Let's begin with the target. It is an Smr domain-containing protein from bacteria, and the sequence here may be just one domain of it. Smr domains take their name from "small MutS-related" proteins. Our binder is a nanobody, a single antibody domain of 121 residues. Everything I describe, structures and outcomes alike, comes from computation; nothing has been measured at the bench.

Here are the two chains, each numbered straight through from its first residue rather than by an antibody scheme.

Target sequence: MKPNIISIDLHIEKIAKGYRSFAPADSLIYQLELFERTLQSNRFNKGKKIDFVHGSGKGTLRTELIKMLQQKFPGFIYEDAPFATYGYQGALRVTIR

Starting nanobody: QVQLVESGGRLVQTGGSLRLSCAASGDTSRIRSMGWFRQAPGKEREFVAAILLLLGTTYYADSVAGRFTISRDNAKNTVALQMNSLKPEDTAIYYCAARVYRDGNTFTYYWGQGTQVTVSS

A model of the two together, with the target as the first chain:
């Protein structure tokens, strides 16, 4: 069976209508809310891999995603998703455990 | 349709501690996160801290990280902001905020009335 790795783009312009009016904190909180809900709604899909595209800017979003995984989903495995597909630290691959 | 009632603001001395509280009522089922913003005289309102209500994930502005702690009462739609090591720069009106999802792609803030925190030397 071919692995179905779902890719979810967390760039604010992909997930939020009206994003141009967001302050940076608004954008980050919105992105974290989507990330949290996505992981929680998939928590029983053991072995599922999801790629979360966060971009390669200052790394603020990536840092907060990892903090949440460590604090709220400690059994989940995470790694940087393939460089060839997303670039250096452009996406985070999470495995539901 | 969400009402927020905050309390706890007062005068404290530098280095002191203070706890703010905010209770949400009304149509609270669509609140996804709650938080605190502050506004000093002549400045724009700025973000302080947020807590995501699904799992209690927290996020802090750099200026307060390590000194302030946001928390939620598990039995109620009440959040608190524990403020330690207070500085004169923390002087502001502190506003409780609730982020309410209007659909899958947008949110609206509801705001409390504000509570004054004054930190003296």

Now the site. Most of it is helical, in two stretches of the target: Ala25 to Gln40, and Glu64 to Lys72. Lys17, Phe22 and Phe73 join in from loops. It is a mixed surface. Leu28, Ile29, Tyr30, Leu32 and Met68 offer greasy or aromatic contact, Asp26, Glu33, Glu36 and Glu64 bring negative charge, and Arg37 and Lys72 bring positive charge.

In the starting model, the nanobody's CDR2 lays Leu52, Leu54 and Leu55 along the helices. Its CDR3 places Arg99 against the target's Asp26 and Glu33, with Phe107 and Tyr109 nearby. From CDR1, Ser33 hydrogen-bonds to Glu33. We change one residue at a time, always on the best design so far, which I'll call the incumbent.

## Variant 1: T106S

The first mutation swaps threonine for serine at position 106, in the nanobody's CDR3. It is predicted to leave binding about where it was, so the starting design remains the incumbent. Thr106 rests against the target's Lys17; Ser106 only grazes Lys17 and Tyr30. Serine is slightly smaller, and the trimmed contact probably contributes little.

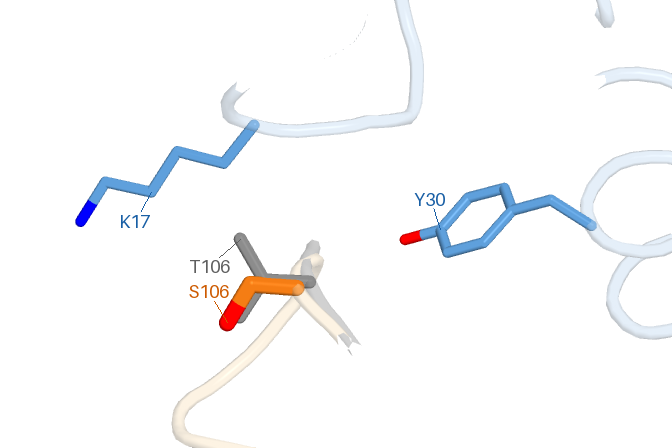
T106S in close-up, with the old side chain in gray, the new one in orange, and the target's Lys17 and Tyr30 in blue. In every panel, a dashed line is a polar contact in that particular model; some don't hold up in repeat predictions, and the text doesn't count them.

## Variant 2: L54V

Next, Leu54 in CDR2 becomes valine. This mutation is predicted to diminish binding greatly, and the incumbent stays. Leu54 lies against Glu36, Arg37 and Gln40 of the target. For Val54 the model offers no placement we can trust, so its contacts can't be read. My inference is that the shorter side chain fills this spot poorly.

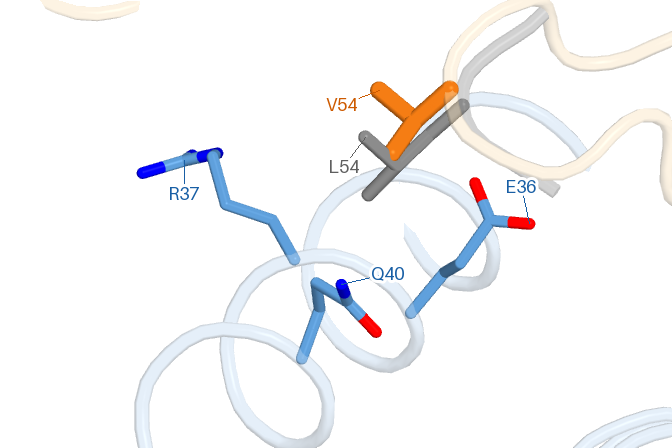
L54V in close-up, with the target's Glu36, Arg37 and Gln40.

## Variant 3: N105V

Back to CDR3, where Asn105 is replaced by valine. The variant is predicted to boost binding, and it becomes the new incumbent. Asn105 makes two hydrogen bonds through its backbone, one with the backbone of Lys17 and one to Tyr30. Val105 keeps the one to Tyr30, while the one with Lys17 is no longer seen. On contacts alone we would not expect a gain, so the reason stays open.

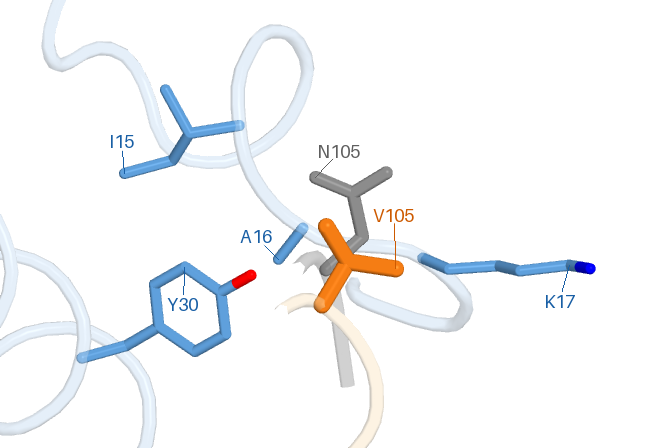
N105V in close-up, with the target's Ile15, Ala16, Lys17 and Tyr30.

## Variant 4: L55R

With Val105 in place, we turn to Leu55 in CDR2 and make it arginine. The complex is predicted to be strongly destabilized, and the incumbent is kept. Leu55 nestles against Glu36, Gln40, Lys72 and Phe73, and its backbone hydrogen-bonds to Lys72. Arg55 has no dependable modelled position. A likely problem is charge: arginine puts a second positive group beside Lys72, where an uncharged side chain had been.

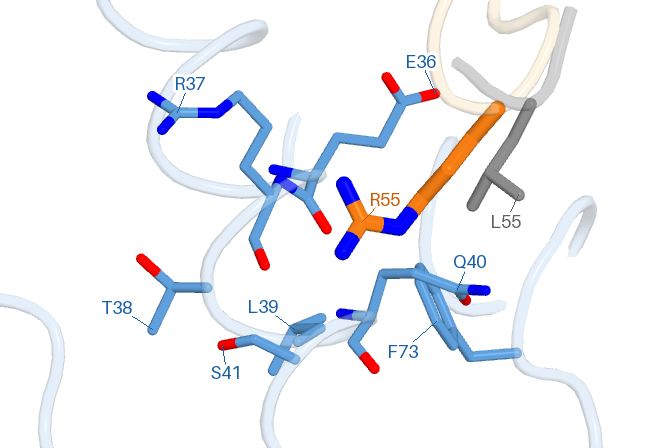
L55R in close-up, the variant laid onto the earlier design's pose, with the target's Glu36, Arg37, Thr38, Leu39, Gln40, Ser41 and Phe73.

## Variant 5: S33A

In CDR1, Ser33 becomes alanine, a mutation that removes one hydroxyl group. It is predicted to diminish binding by a wide margin, so we do not carry it forward. Ser33 hydrogen-bonds to the target's Glu33. Ala33 has only faint contact with Ile29 and Glu33, and the hydrogen bond is gone. Losing that polar partner for an acidic residue is the probable cause.

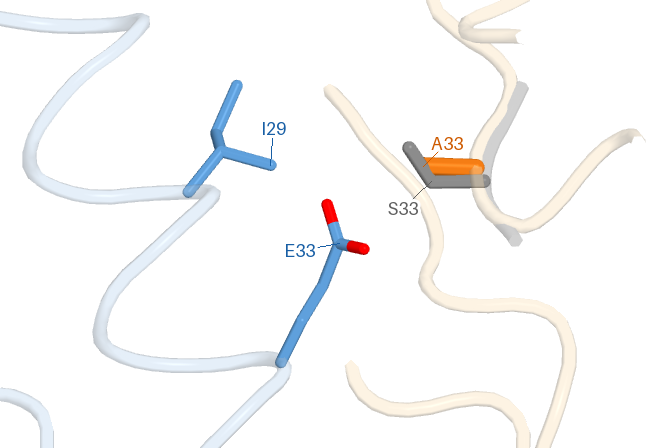
S33A in close-up, with the target's Ile29 and Glu33.

## Variant 6: F107H

Here Phe107, in CDR3, is exchanged for histidine. Binding is predicted to drop sharply, and the incumbent holds its place. Phe107 sits against Phe22, Asp26 and Tyr30. His107 still meets Phe22 and Tyr30 but gives up Asp26, and the nanobody's Arg99 loses its salt bridge with that same aspartate. Histidine is also aromatic, but it is smaller and more polar, which may suit this largely aromatic patch less well.

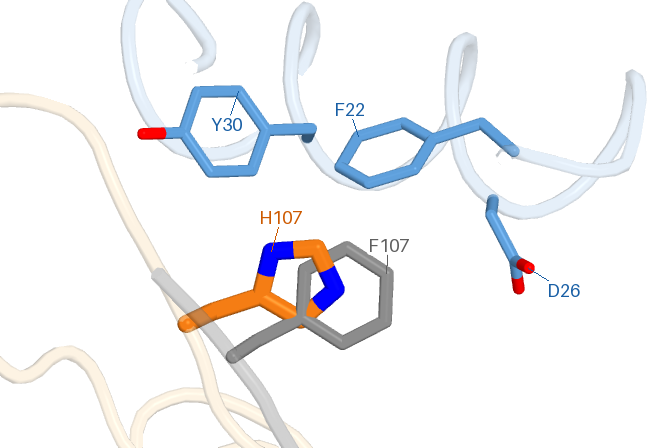
F107H in close-up, with the target's Phe22, Asp26 and Tyr30.

## Variant 7: Y109S

Still in CDR3, Tyr109 is cut down to serine. This variant is predicted to destabilize the complex severely, and it is set aside. Tyr109 both hydrogen-bonds to Asp26 and lies against it, whereas Ser109 has no lasting contact with the target. The effects spread: Arg99 loses its packing on Ile29 and its salt bridge with Glu33, although Thr106 picks up contact with Lys17. Serine is presumably too small to do tyrosine's work.

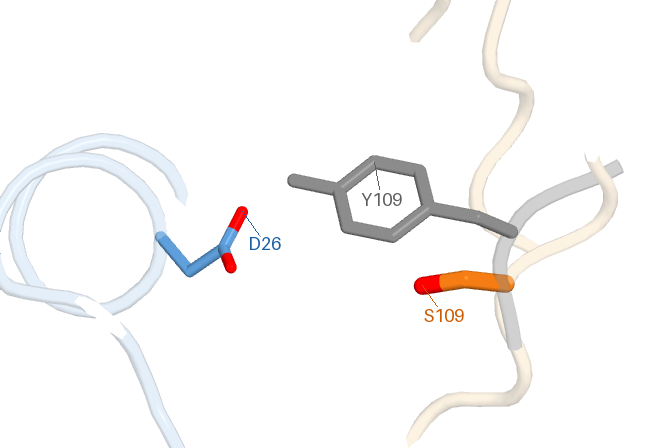
Y109S in close-up, with the target's Asp26.

## Variant 8: Y109F

The same position again, but now tyrosine becomes phenylalanine, so the ring stays and only the hydroxyl goes. This too is predicted to diminish binding greatly, and Tyr109 remains in the incumbent. The model doesn't settle on a reliable pose for Phe109, so we can't say what it touches. Phenylalanine's side chain cannot hydrogen-bond to Asp26 as tyrosine does, and that is a reasonable suspect.

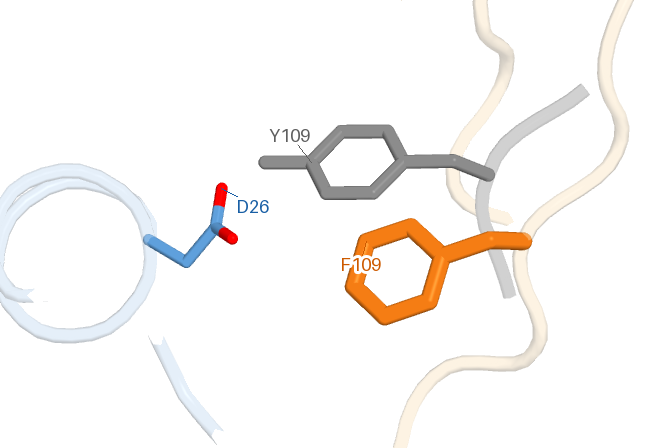
Y109F in close-up, with the target's Asp26.

## Variant 9: G56W

Now the smallest residue gives way to the largest: Gly56, in CDR2, becomes tryptophan. The mutation is predicted to diminish binding, though less drastically than the one before, and the incumbent stands. Gly56 lightly brushes Glu36 and Lys72, and Trp56 does no more than that. All that added bulk finds no firm new contact, but the contacts don't tell us why the result is worse rather than neutral.

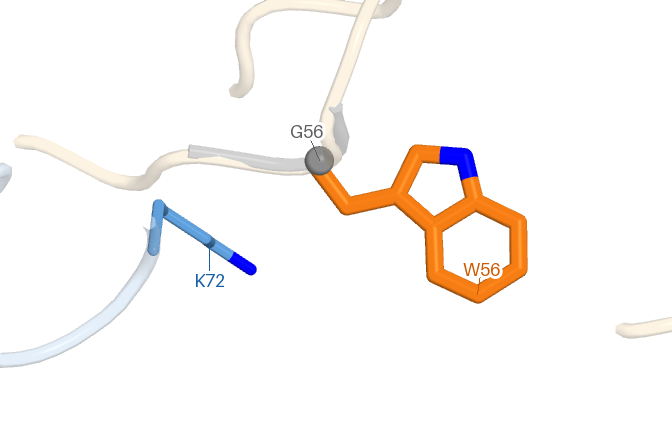
G56W in close-up, with the target's Lys72.

## Variant 10: G104N

Another glycine, this time Gly104 in CDR3, is changed to asparagine. The complex is predicted to be destabilized, and glycine stays. Gly104 makes only slight contact with Tyr30, while Asn104 gains a backbone hydrogen bond to it. So here a variant adds a contact and still does worse, which the contacts themselves cannot explain.

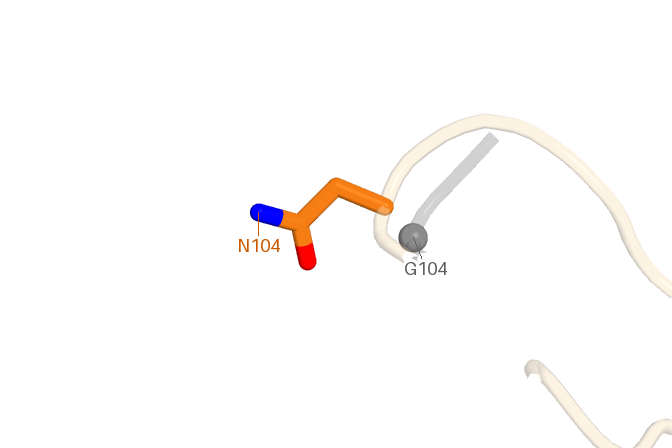
G104N in close-up, with no target residue close enough to be drawn.

## Variant 11: L52I

Leu52 in CDR2 becomes isoleucine, a side chain with the same atoms branched differently. Even so, it is predicted to diminish binding greatly, and the incumbent is unchanged. Leu52 packs on Leu32, Glu33 and Glu36. Ile52 gets no trustworthy placement. Since the two residues match in size and are both greasy, shape is the likeliest difference to matter.

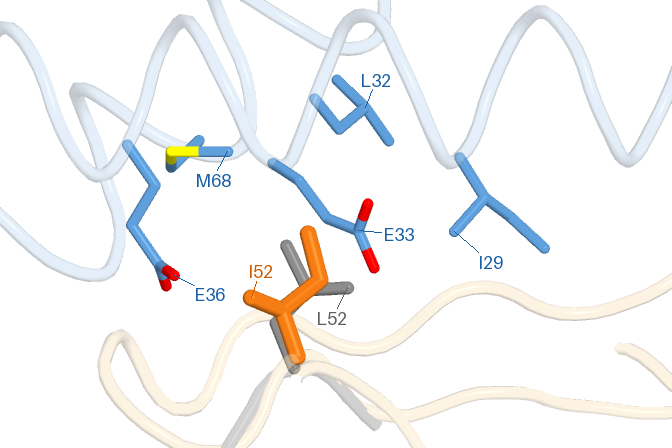
L52I in close-up, the variant laid onto the earlier design's pose, with the target's Ile29, Leu32, Glu33, Glu36 and Met68.

## Variant 12: R32N

Over in CDR1, Arg32 is replaced by asparagine. This mutation is predicted to destabilize the complex strongly, and it goes no further. On paper Arg32 looks awkward, because it packs against the target's Arg37, a like charge. Yet Asn32, which removes that clash of charges, only skims Glu33 and Arg37. Asparagine is shorter as well as uncharged, and the packing it gives up may outweigh any relief.

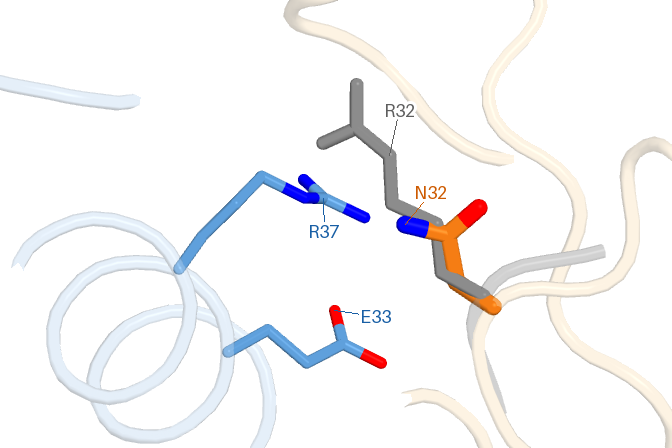
R32N in close-up, with the target's Glu33 and Arg37.

## Variant 13: R32W

Position 32 once more, with tryptophan in place of arginine. Binding is predicted to diminish, but by less than with asparagine, and Arg32 is retained. Trp32 packs on both Glu33 and Arg37, so contact is not what's missing. What it lacks is arginine's positive charge, which may be useful next to an acid such as Glu33.

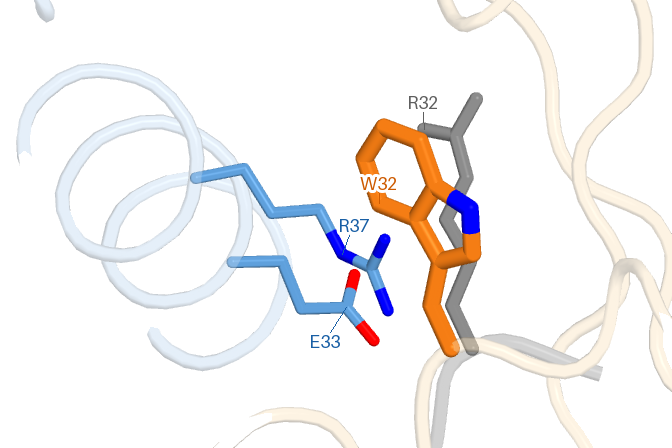
R32W in close-up, with the target's Glu33 and Arg37.

## Variant 14: S33T

We return to Ser33 in CDR1 and make it threonine. The mutation is predicted to boost binding, and Thr33 joins Val105 in the new incumbent. Ser33 has its hydrogen bond to Glu33; Thr33 keeps that bond and also packs on Ile29. Threonine has serine's hydroxyl plus a methyl group, and the extra greasy surface beside an isoleucine plausibly helps.

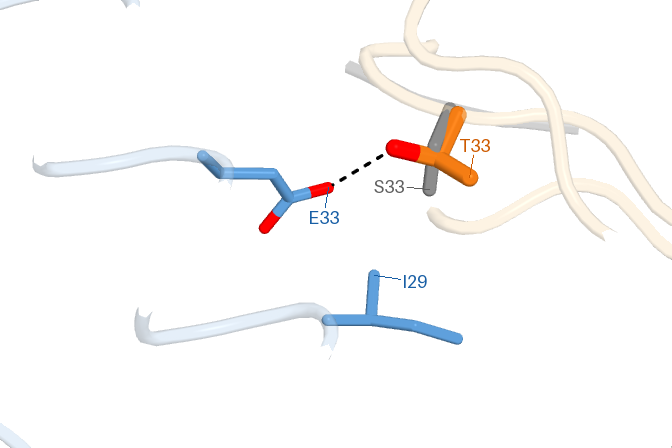
S33T in close-up, with the target's Ile29 and Glu33.

## Variant 15: T108F

In CDR3, Thr108 becomes phenylalanine. The variant is predicted to stabilize the complex, and it takes over as the incumbent. Neither Thr108 nor Phe108 has a steady contact with the target. What changes is nearby: the side chain of Arg99 gains a hydrogen bond to the backbone of Asp26. Any benefit therefore looks indirect, perhaps through how the loop is held, but that is a tentative reading.

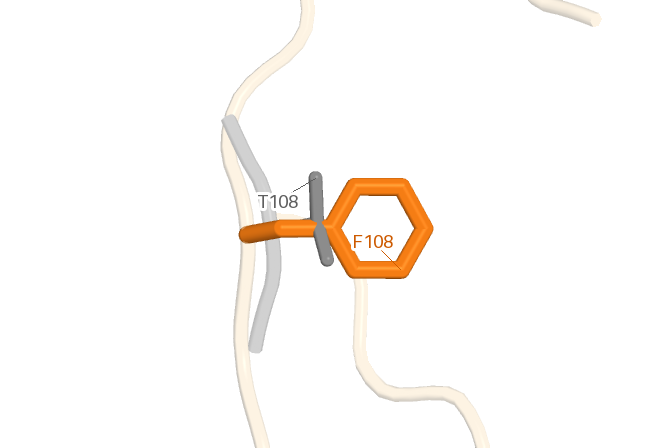
T108F in close-up, with no target residue close enough to be drawn.

## Variant 16: R99E

Finally Arg99, also in CDR3, is turned into glutamate, reversing its charge. Binding is predicted to fall steeply, and the incumbent stays as it is. Arg99 forms salt bridges with Asp26 and Glu33, hydrogen-bonds to the backbone of Asp26 and packs on Ile29. Glu99 has no believable modelled pose. Placing a negative charge before two acids should repel where arginine attracts.

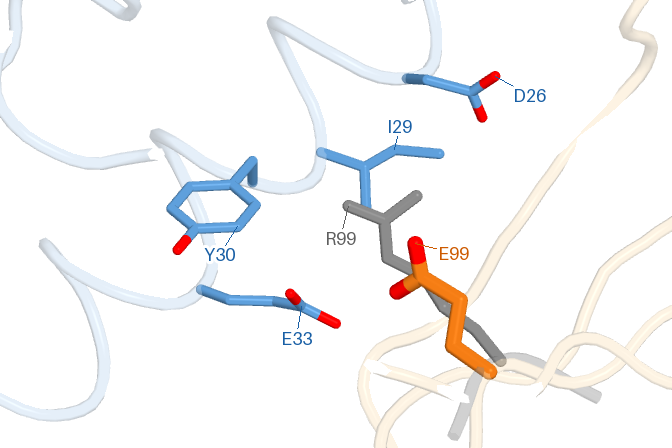
R99E in close-up, the variant laid onto the earlier design's pose, with the target's Asp26, Ile29, Tyr30 and Glu33.

## The design we end with

The overall best is the incumbent from T108F, which carries three mutations: S33T, N105V and T108F. Against the starting nanobody it is predicted to bind far better, and its modelled interface is a confident one.

Final nanobody: QVQLVESGGRLVQTGGSLRLSCAASGDTSRIRTMGWFRQAPGKEREFVAAILLLLGTTYYADSVAGRFTISRDNAKNTVALQMNSLKPEDTAIYYCAARVYRDGVTFFYYWGQGTQVTVSS

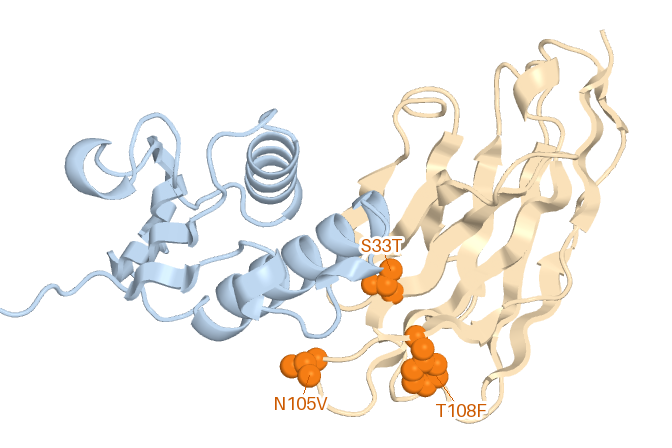
The whole final complex, target in pale blue and nanobody in pale orange, with the side chains that differ from the start shown as orange spheres.

## What this target wants from a binder

The predictions favor a positive charge at position 99, facing Asp26 and Glu33, and they count heavily against an acid there. At 109 they favor tyrosine: serine and phenylalanine both fail badly, so the ring alone does not suffice. At 107, phenylalanine suits the patch around Phe22 and Tyr30 better than histidine.

In CDR2, keep leucine at 52, 54 and 55. Isoleucine, valine and arginine, tried there respectively, all cost dearly, so both shape and lack of charge seem to matter. In CDR1, position 33 wants a hydroxyl to meet Glu33, and threonine's extra methyl is better still. Arginine is the best of three at 32, despite its neighbor Arg37.

Some lessons are looser. Valine at 105 and phenylalanine at 108 are favored, though contacts don't explain the first and only hint at the second. Glycine is preferred at 56 and 104 over the one replacement tried at each, and 106 accepts threonine or serine alike. Above all, avoid judging a mutation by its contacts alone: Asn104 gains one and is still predicted to do worse.